User: A lone tryptophan stands out among the charged residues and prolines of this site on a GCN5-related N-acetyltransferase from the Pseudomonas aeruginosa group. How does a 71-residue minibinder meet it?

Target: MEGMRENPVRIRQARAEDAPALSRLAFAAKSVWGYRQAQLEAWREELHVSPEAIQGRPVYLLEDAEGLAGMFALTPEPGAEWELDSLWVAPRAMRKGYGRRLLASAAEHARSAGVSSLRIDADPYAEAFYIAQGAQRYATRPAPIDGEPGRVRPQLRLGLG

Starting binder: MKYTPEESLKILIEELKKEGSKKEYKLLGGFREAVEIIKEENGGKLSKEVKELQEEFFKIYREVMTELRNR

A model of the two together, with the target as the first chain:
Amino acid sequence: MEGMRENPVRIRQARAEDAPALSRLAFAAKSVWGYRQAQLEAWREELHVSPEAIQGRPVYLLEDAEGLAGMFALTPEPGAEWELDSLWVAPRAMRKGYGRRLLASAAEHARSAGVSSLRIDADPYAEAFYIAQGAQRYATRPAPIDGEPGRVRPQLRLGLG
Amino acid sequence: MKYTPEESLKILIEELKKEGSKKEYKLLGGFREAVEIIKEENGGKLSKEVKELQEEFFKIYREVMTELRNR
């Protein structure tokens, strides 16, 4: 094993003032997939993370030595199932296991509240990541875009077990 | 306070039906806060009425958010 540099990372609760950085993160992360630029711009407002979104539900972010590298958001709901609303990793920080770390943190937060599963309305490009983490598709939702009239968003469930 | 916490939950449900995406997170936050007040006042317990109001709010919230999330 070489003198491998440890990668110091911290996950902390987001604050309202993090909103502009989190908005840029979400857009940048979505932009690495194969969508046309016009479609990405059309989604910019949908990908916006507002201060209200941070204040109204649990939102956490991951920082590494170079700064903001990822986030997740949960929507607590009554009963035993919450929603994993967002999970984003900065393009520069991909392939470092941060997505897995963020999901594990989201799962632990939900589990600590007595939740037994997370429901995930996933981008089709993200489905393989969630499946690799043990999620299962239980449905699809139509989400057509220009050039992809048959596009769906997989509806996934991750048991917290 | 102009309304009881339970009355406030009903008002928030009606506001959720009227509003677009700009206010859904604020309504979610307000709803969650009102439920916590009710819990504090009732030894950590929620009545059947409050549980039904929660189910109604989140059913509508999911429907609204699904319409707004086409990304």
């Amino acid at each position: 094993m070489e003198g491998m540099r440890e990668n110091p990372v911290r996950i902390r609760q987001a604050r309202a003032e993090d909103a502009p950085a989190l908005s840029r993160l979400a857009f940048a992360a979505k932009s690495v997939w194969g969508y046309r630029q016009a479609q990405l711009e059309a989604w910019r407002e949908e990908l916006h993370v507002s201060p209200e979104a941070i204040q109204g539900r649990p939102v956490y972010l991951l920082e590494d030595a170079e700064g903001l590298a990822g986030m997740f958001a949960l929507t607590p709901e009554p009963g035993a199932e919450w929603e994993l609303d967002s999970l984003w990793v900065a393009p520069r920080a991909m392939r470092k296991g941060y997505g897995r770390r963020l999901l594990a943190s989201a799962a632990e937060h939900a589990r600590s509240a007595g939740v037994s599963s997370l429901r995930i309305d996933a981008d089709p490009y993200a489905e393989a990541f969630y499946i690799a983490q043990g999620a299962q598709r239980y449905a699809t939702r139509p989400a057509p875009i220009d050039g992809e009239p048959g596009r769906v968003r997989p509806q996934l469930r991750l048991g917290l077990g | 306070m102009k309304y009881t916490p339970e009355e406030s939950l009903k008002i928030l449900i009606e506001e959720l039906k009227k509003e677009g995406s700009k206010k859904e997170y604020k309504l979610l936050g307000g709803f969650r806060e009102a439920v916590e007040i009710i819990k504090e006042e009732n030894g950590g317990k929620l009545s059947k009425e409050v549980k039904e109001l929660q189910e109604e709010f989140f059913k509508i919230y999911r429907e609204v958010m699904t319409e707004l999330r086409n990304r």

Expert: The binder's terminal Arg71 rests on that tryptophan, target Trp43. Along binder helix 3, Phe58 lies against target Glu77 and Pro78, while Arg69 pairs with target Glu83 and Asp85. Binder helix 2 contributes Tyr25 and Arg32. All structures and outcomes here come from computational prediction, with no assay behind them.

User: Taking that design as the baseline, does R62H+L68N+R71L improve binding?

Expert: No, predicted binding declines. In the baseline, binder Arg62 forms a salt bridge with target Glu77, Leu68 grazes target Glu46, and Arg71 covers target Trp43, Glu46 and Leu47. The mutant has no reliable pose, so its contacts are unknown.

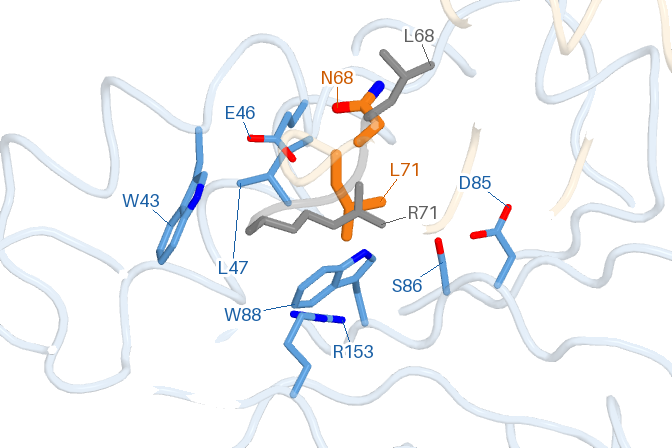
R71L and L68N on the baseline pose near target Trp43 and Glu46, with old side chains gray, new ones orange and target residues blue. Only one of the repeated predictions is pictured each time, with dashes for its possible hydrogen bonds; the description keeps to bonds found in a majority of the models.

User: Is F58M+R71N a stronger binder than the baseline?

Expert: No, it is predicted to be weaker, and its placement is uncertain. It gives up the ring against target Pro78 and the long side chain against target Trp43, either of which could cost packing.

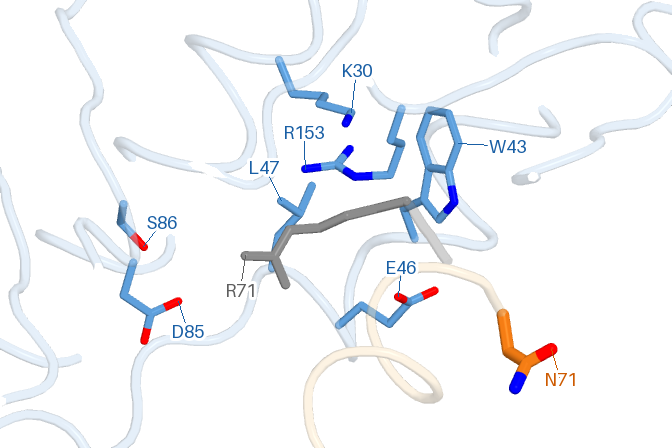
R71N on the baseline pose, near target Trp43, Glu46 and Leu47.

User: Does Y25E+R69K+R71F improve binding, or is it a liability?

Expert: It's a large predicted liability, with no dependable pose. Binder Tyr25 lies on target Glu52, Ala53 and Arg57, so glutamate may put one acid beside another. Lysine keeps the charge of binder Arg69 but lacks its broad hydrogen-bonding head, and phenylalanine removes the charge at binder position 71.

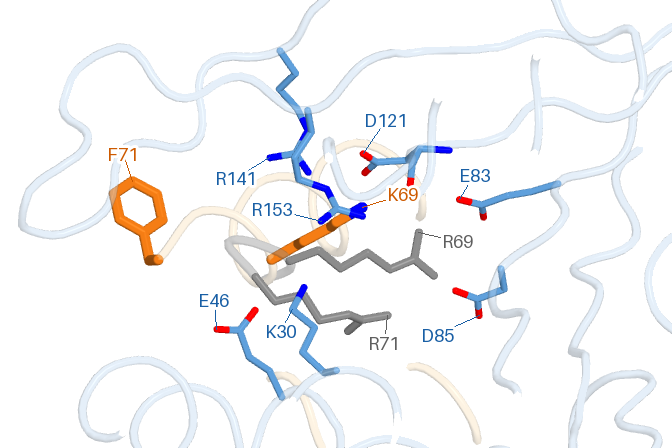
R71F and R69K on the baseline pose, near target Glu46, Glu83 and Asp85.

User: Is G30L+K51E+Q54E neutral as far as binding goes?

Expert: Yes, it is predicted to be neutral, and the baseline stays. Binder positions 30 and 51 make no lasting target contact before or after. At position 54 in helix 3, glutamate leans on target Pro78 as the similarly shaped glutamine does.

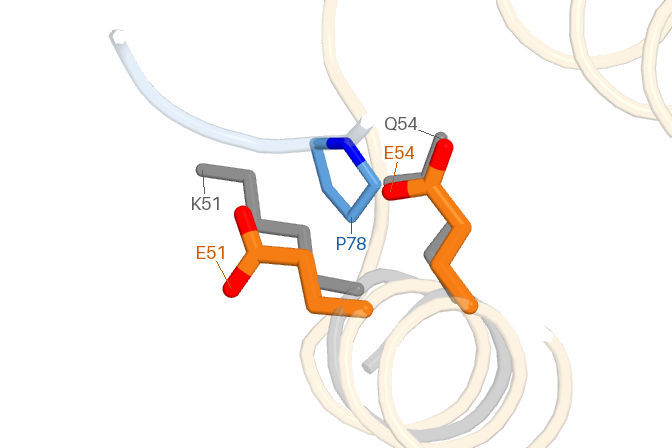
Q54E and K51E, with target Pro78.

User: Compared with the baseline, does Y61D+L68V+N70I bind better?

Expert: No, predicted binding falls sharply, and no clear pose emerges. Binder Tyr61 and Leu68 only brush the target, while Asn70 has backbone hydrogen bonds to target Trp43 and Glu46. Aspartate and valine are relatively poor helix formers, so helix 3 itself may suffer.

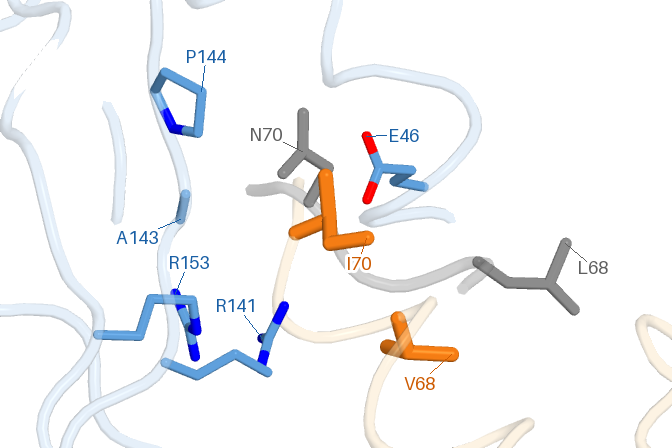
N70I and L68V on the baseline pose, near target Glu46, Arg141 and Ala143.

User: Is F58Y+Y61Q+N70Y stronger than the baseline?

Expert: No, it is computed to be far weaker. It adds a hydroxyl near target Glu77 and Pro78, removes a ring near target Thr75, and adds bulk at the end of helix 3. Without a trustworthy pose, the cause stays open.

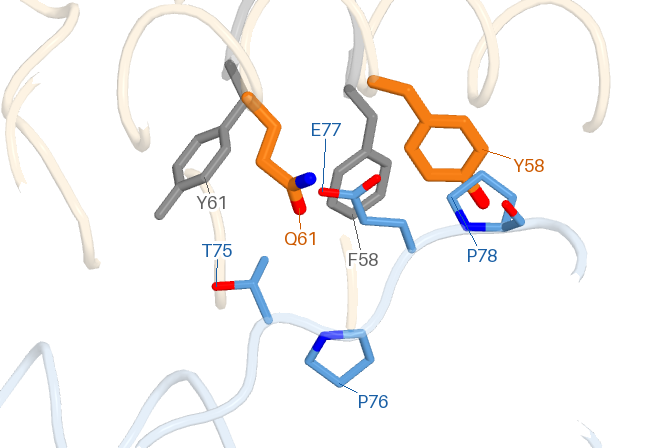
F58Y and Y61Q on the baseline pose, beside target Thr75 through Pro78.

User: Does R32Y+M65K help binding or hurt it?

Expert: It improves predicted binding and becomes the baseline. Binder Met65 in helix 3 has no steady partner, whereas Lys65 forms salt bridges with target Glu83 and Asp85. Binder Tyr32 still lies on target Pro76, and hydrogen-bonds to its backbone instead of that of target Gly56. Elsewhere, binder Asn70 gains target Ala143 and Pro144, while Arg69 loses target Glu83. A positive charge facing acids is a plausible benefit, but either mutation could be responsible.

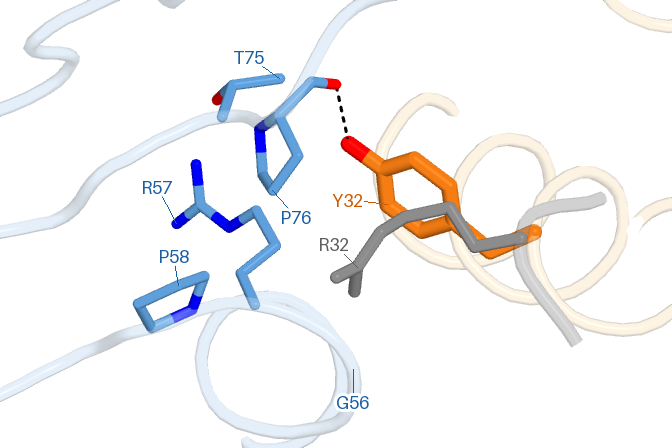
R32Y beside target Gly56, Thr75 and Pro76.

User: Is S8L+E24M+V64I a neutral change?

Expert: No, it brings a large predicted gain and is carried forward as the baseline. These positions, in helices 1, 2 and 3 respectively, have no steady target contact before or after, so direct contacts don't explain it. The more hydrophobic side chains may settle the helices differently. Binder Ser21 now hydrogen-bonds to target Glu45, Leu68 rests against that same glutamate, and Lys65 trades target Glu83 for Glu46.

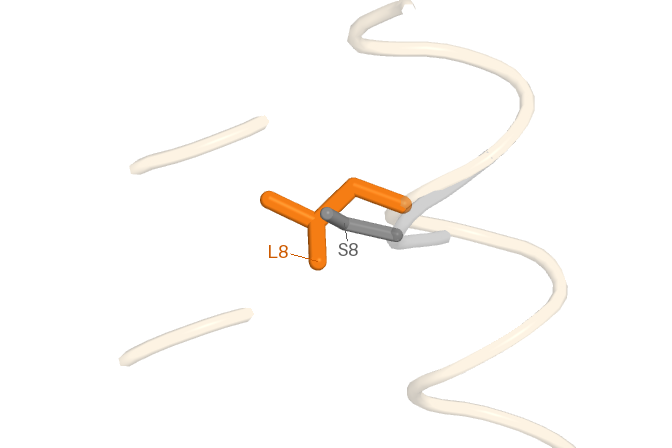
S8L, with no target residue near enough to draw.

User: Does F58M+L68R improve on this baseline?

Expert: No, modelled binding drops steeply. Binder Met58 still meets target Glu77 and Pro78, but Arg68 loses leucine's packing against target Glu45 and Glu46. The binder shifts, and its Ser21 and Tyr32 hydrogen bonds go. Nearby acids evidently don't guarantee arginine a salt bridge.

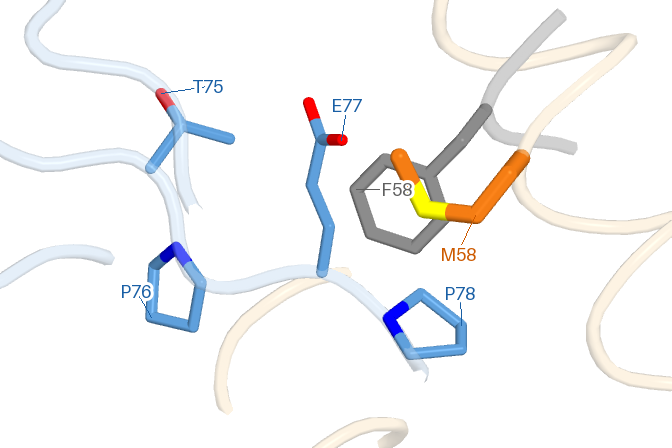
F58M beside target Glu77 and Pro78.

User: Is F58Y+R69E a stronger binder?

Expert: No, it is predicted to be much weaker. In the baseline, binder Arg69 forms salt bridges with target Glu46, Glu83, Asp85 and Asp121. Glu69 instead puts negative charge near those aspartates, which probably repel it. Binder Tyr58 keeps its packing and adds a hydrogen bond to the target Pro76 backbone, but the pose moves and binder Tyr32 loses its own bond there.

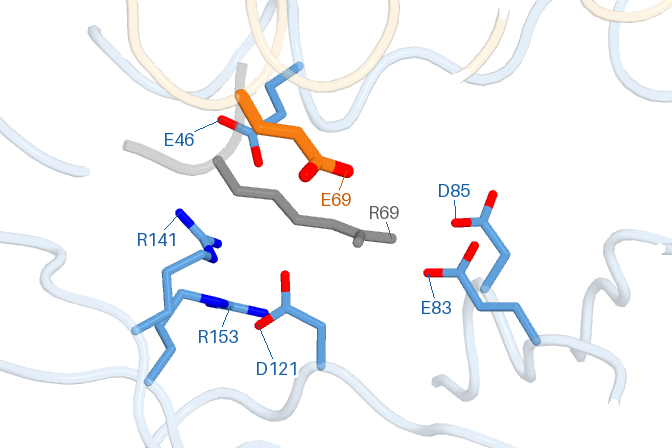
R69E among target Glu46, Glu83, Asp85 and Asp121.

User: Is R62A+K65Q+R69I an improvement or a liability?

Expert: It's a severe liability in the prediction, leaving no credible pose. Helix 3 loses the positive charges that pair with target Glu77 and the acidic cluster around target Asp85. That likely explains the drop, though each mutation's share is unknown.

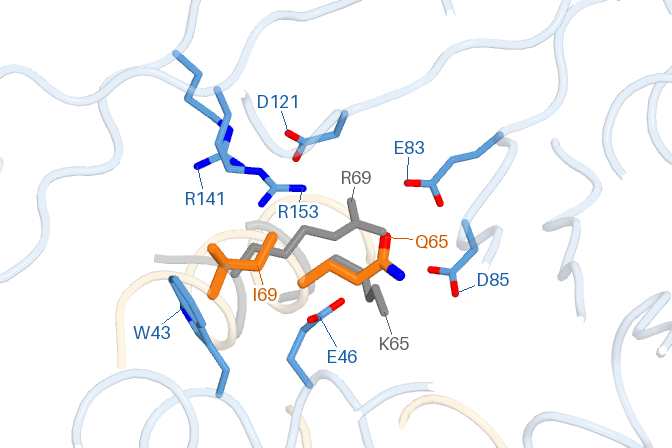
R69I and K65Q on the baseline pose, near target Glu46, Asp85 and Asp121.

User: Is Y32R+L68R neutral for binding?

Expert: No, it is expected to be very detrimental. Binder Arg32 stays against target Pro76, but its hydrogen bond returns to the target Gly56 backbone. Binder Arg68 only skims target Glu46, where leucine covers both Glu45 and Glu46. This again suggests that a compact nonpolar side chain fits position 68 better.

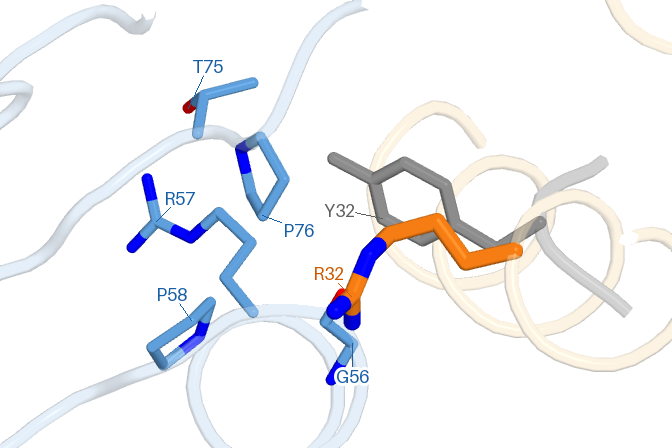
Y32R beside target Gly56 and Pro76.

User: Does Y25H+Q54S+F58N bind better than the baseline?

Expert: No, predicted binding declines greatly, and the mutant can't be placed reliably. Binder Tyr25 covers target Glu52, Ala53 and Arg57, while Gln54 and Phe58 meet target Pro78. The replacements are all smaller and polar, so both patches probably lose packing surface.

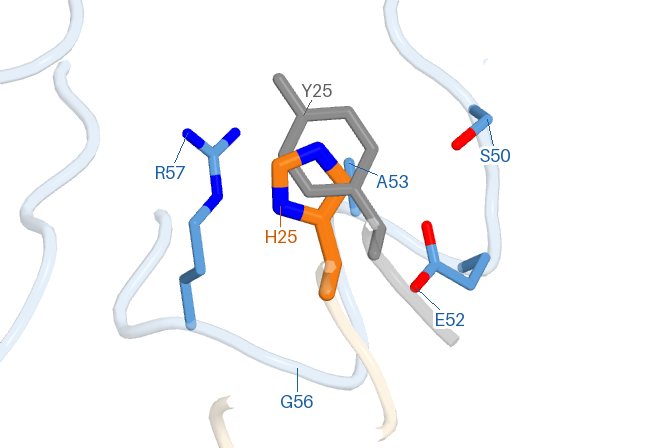
Y25H near target Glu52, Ala53 and Arg57.

User: Is Y32Q+R69M+R71P stronger than the baseline?

Expert: No, it is modelled as far weaker. Binder Gln32 preserves the contacts with target Pro76, but uncharged Met69 loses arginine's salt bridges and hardly reaches target Glu46 and Arg153. Binder Pro71 sits against target Trp43 and Glu46, without the salt bridge that baseline Arg71 makes to target Glu45. Lost charge pairing is the likeliest reason.

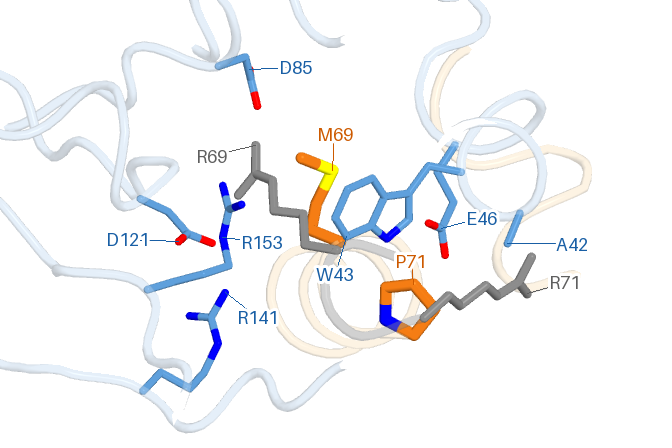
R69M and R71P near target Trp43, Glu46 and Asp85.

User: Does L68R+R71A improve binding, or is it a liability?

Expert: It's a predicted liability. Binder Arg68 again makes only glancing contact with target Glu46. Binder Ala71 loses the salt bridge to target Glu45, though it nestles against target Trp43 and Glu46 and finds new backbone hydrogen bonds, which may soften the loss.

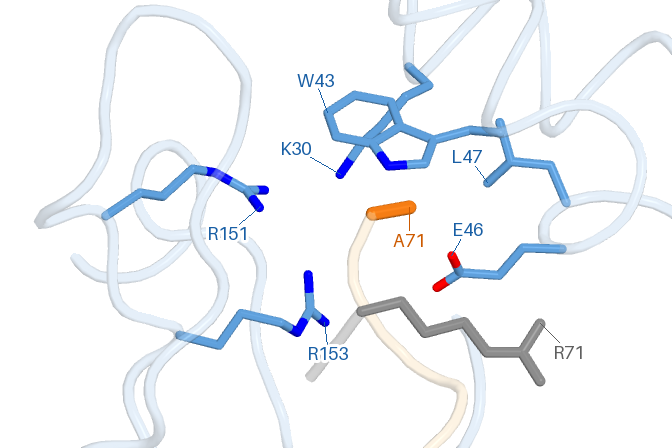
R71A near target Trp43, Glu46 and Arg153, with the baseline binder laid onto the mutant's pose.

User: Is F58S+Y61W+N70D a neutral change?

Expert: No, it is computed to be highly detrimental. Binder Ser58 touches target Pro78 but no longer Glu77, while Trp61 rests on target Thr75 as tyrosine does. Binder Asp70 leaves asparagine's partners, target Arg141 through Ala143, for salt bridges with target Lys30, Arg151 and Arg153. It also nears target Glu46 and Asp123, so repulsion and lost packing may outweigh the new pairs.

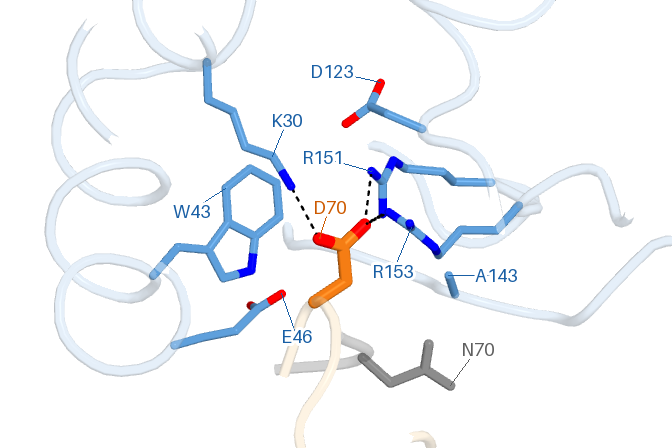
N70D among target Lys30, Glu46, Arg151 and Arg153.

User: Does S21Q+K65A improve binding over the baseline?

Expert: No, predicted binding is much poorer, with no settled pose. Alanine cannot replace the salt bridges from binder Lys65 to target Glu46 and Asp85. In helix 2, glutamine may be too long to reproduce the hydrogen bond from Ser21 to target Glu45.

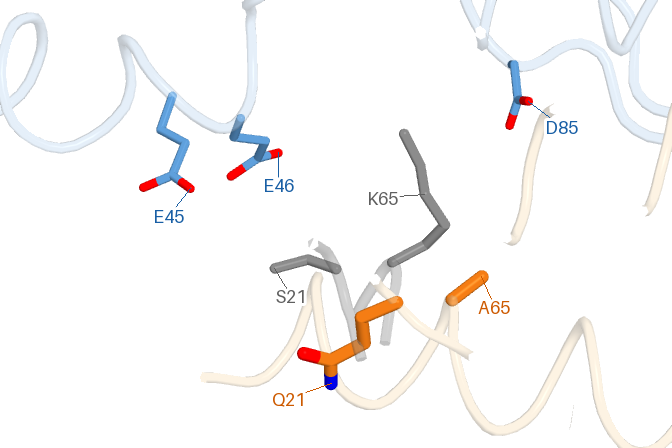
K65A and S21Q near target Glu45, Glu46 and Asp85.

User: Is Y32R+Q54E+K65M a stronger binder?

Expert: No, it is predicted to be weaker. Binder Met65 loses lysine's salt bridges and just grazes target Asp85, while Arg32 touches target Pro76 without tyrosine's hydrogen bond. Binder Glu54 still meets target Pro78 and appears in the earlier neutral mutant, so the two reversions are the likelier cause.

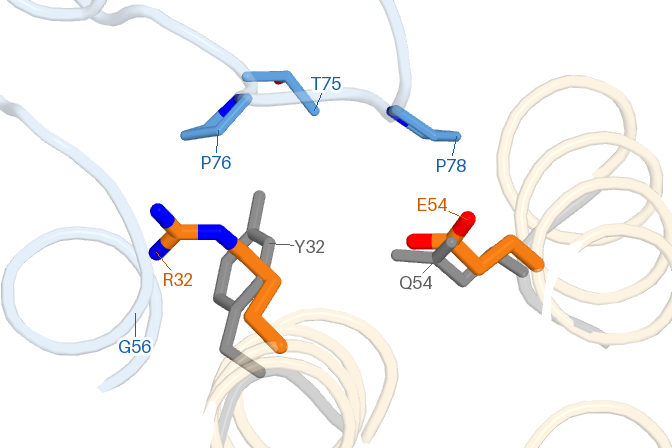
Y32R and Q54E near target Gly56, Pro76 and Pro78.

User: Does Y25L+F58A+R69E help binding or hurt it?

Expert: It hurts predicted binding badly, and the pose is unresolved. The binder loses its rings against target Ala53 and Pro78 and reverses the charge facing target Asp85 and Asp121. Any of these could contribute.

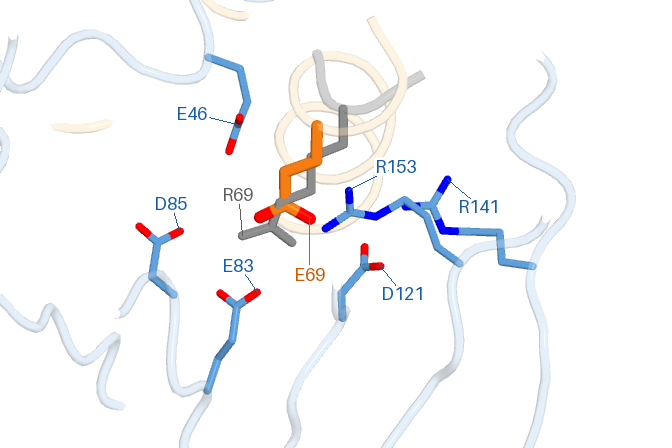
R69E on the baseline pose, near target Glu83, Asp85 and Asp121.

User: Which design comes out best overall?

Expert: The one carrying S8L+E24M+R32Y+V64I+M65K, which has a confidently modelled interface and is predicted to bind far better than the start.

Its sequence: MKYTPEELLKILIEELKKEGSKKMYKLLGGFYEAVEIIKEENGGKLSKEVKELQEEFFKIYREIKTELRNR

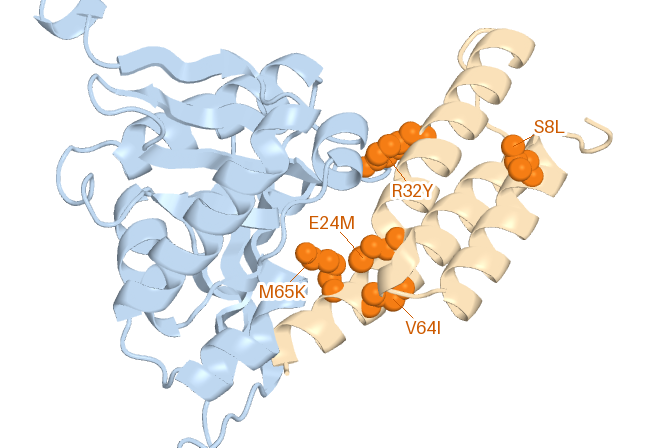
The final complex, with the target pale blue, the binder pale orange and side chains that differ from the start as orange spheres.

User: What does this target want from a binder?

Expert: The predictions favor positive side chains along binder helix 3 and its tail: Arg69 among target Glu46, Glu83, Asp85 and Asp121, Lys65 alongside it, Arg62 at target Glu77, and Arg71 at target Glu45. They favor aromatic packing nearby, with binder Tyr25 against target Ala53 and Arg57, and binder Tyr32, Phe58 and Tyr61 along target Thr75 through Pro78.

They also favor nonpolar Leu68 against target Glu45 and Glu46, small neutral hydrogen-bonders at binder Ser21 and Asn70, and the hydrophobic set Leu8, Met24 and Ile64 off the interface. Binder position 54 appears to accept glutamine or glutamate.

They disfavor removing the charge at binder position 65 or 69, reversing it at 69, putting arginine at 68, or replacing Tyr25 or Phe58. Since every mutant combines mutations, these preferences for single positions remain inferences.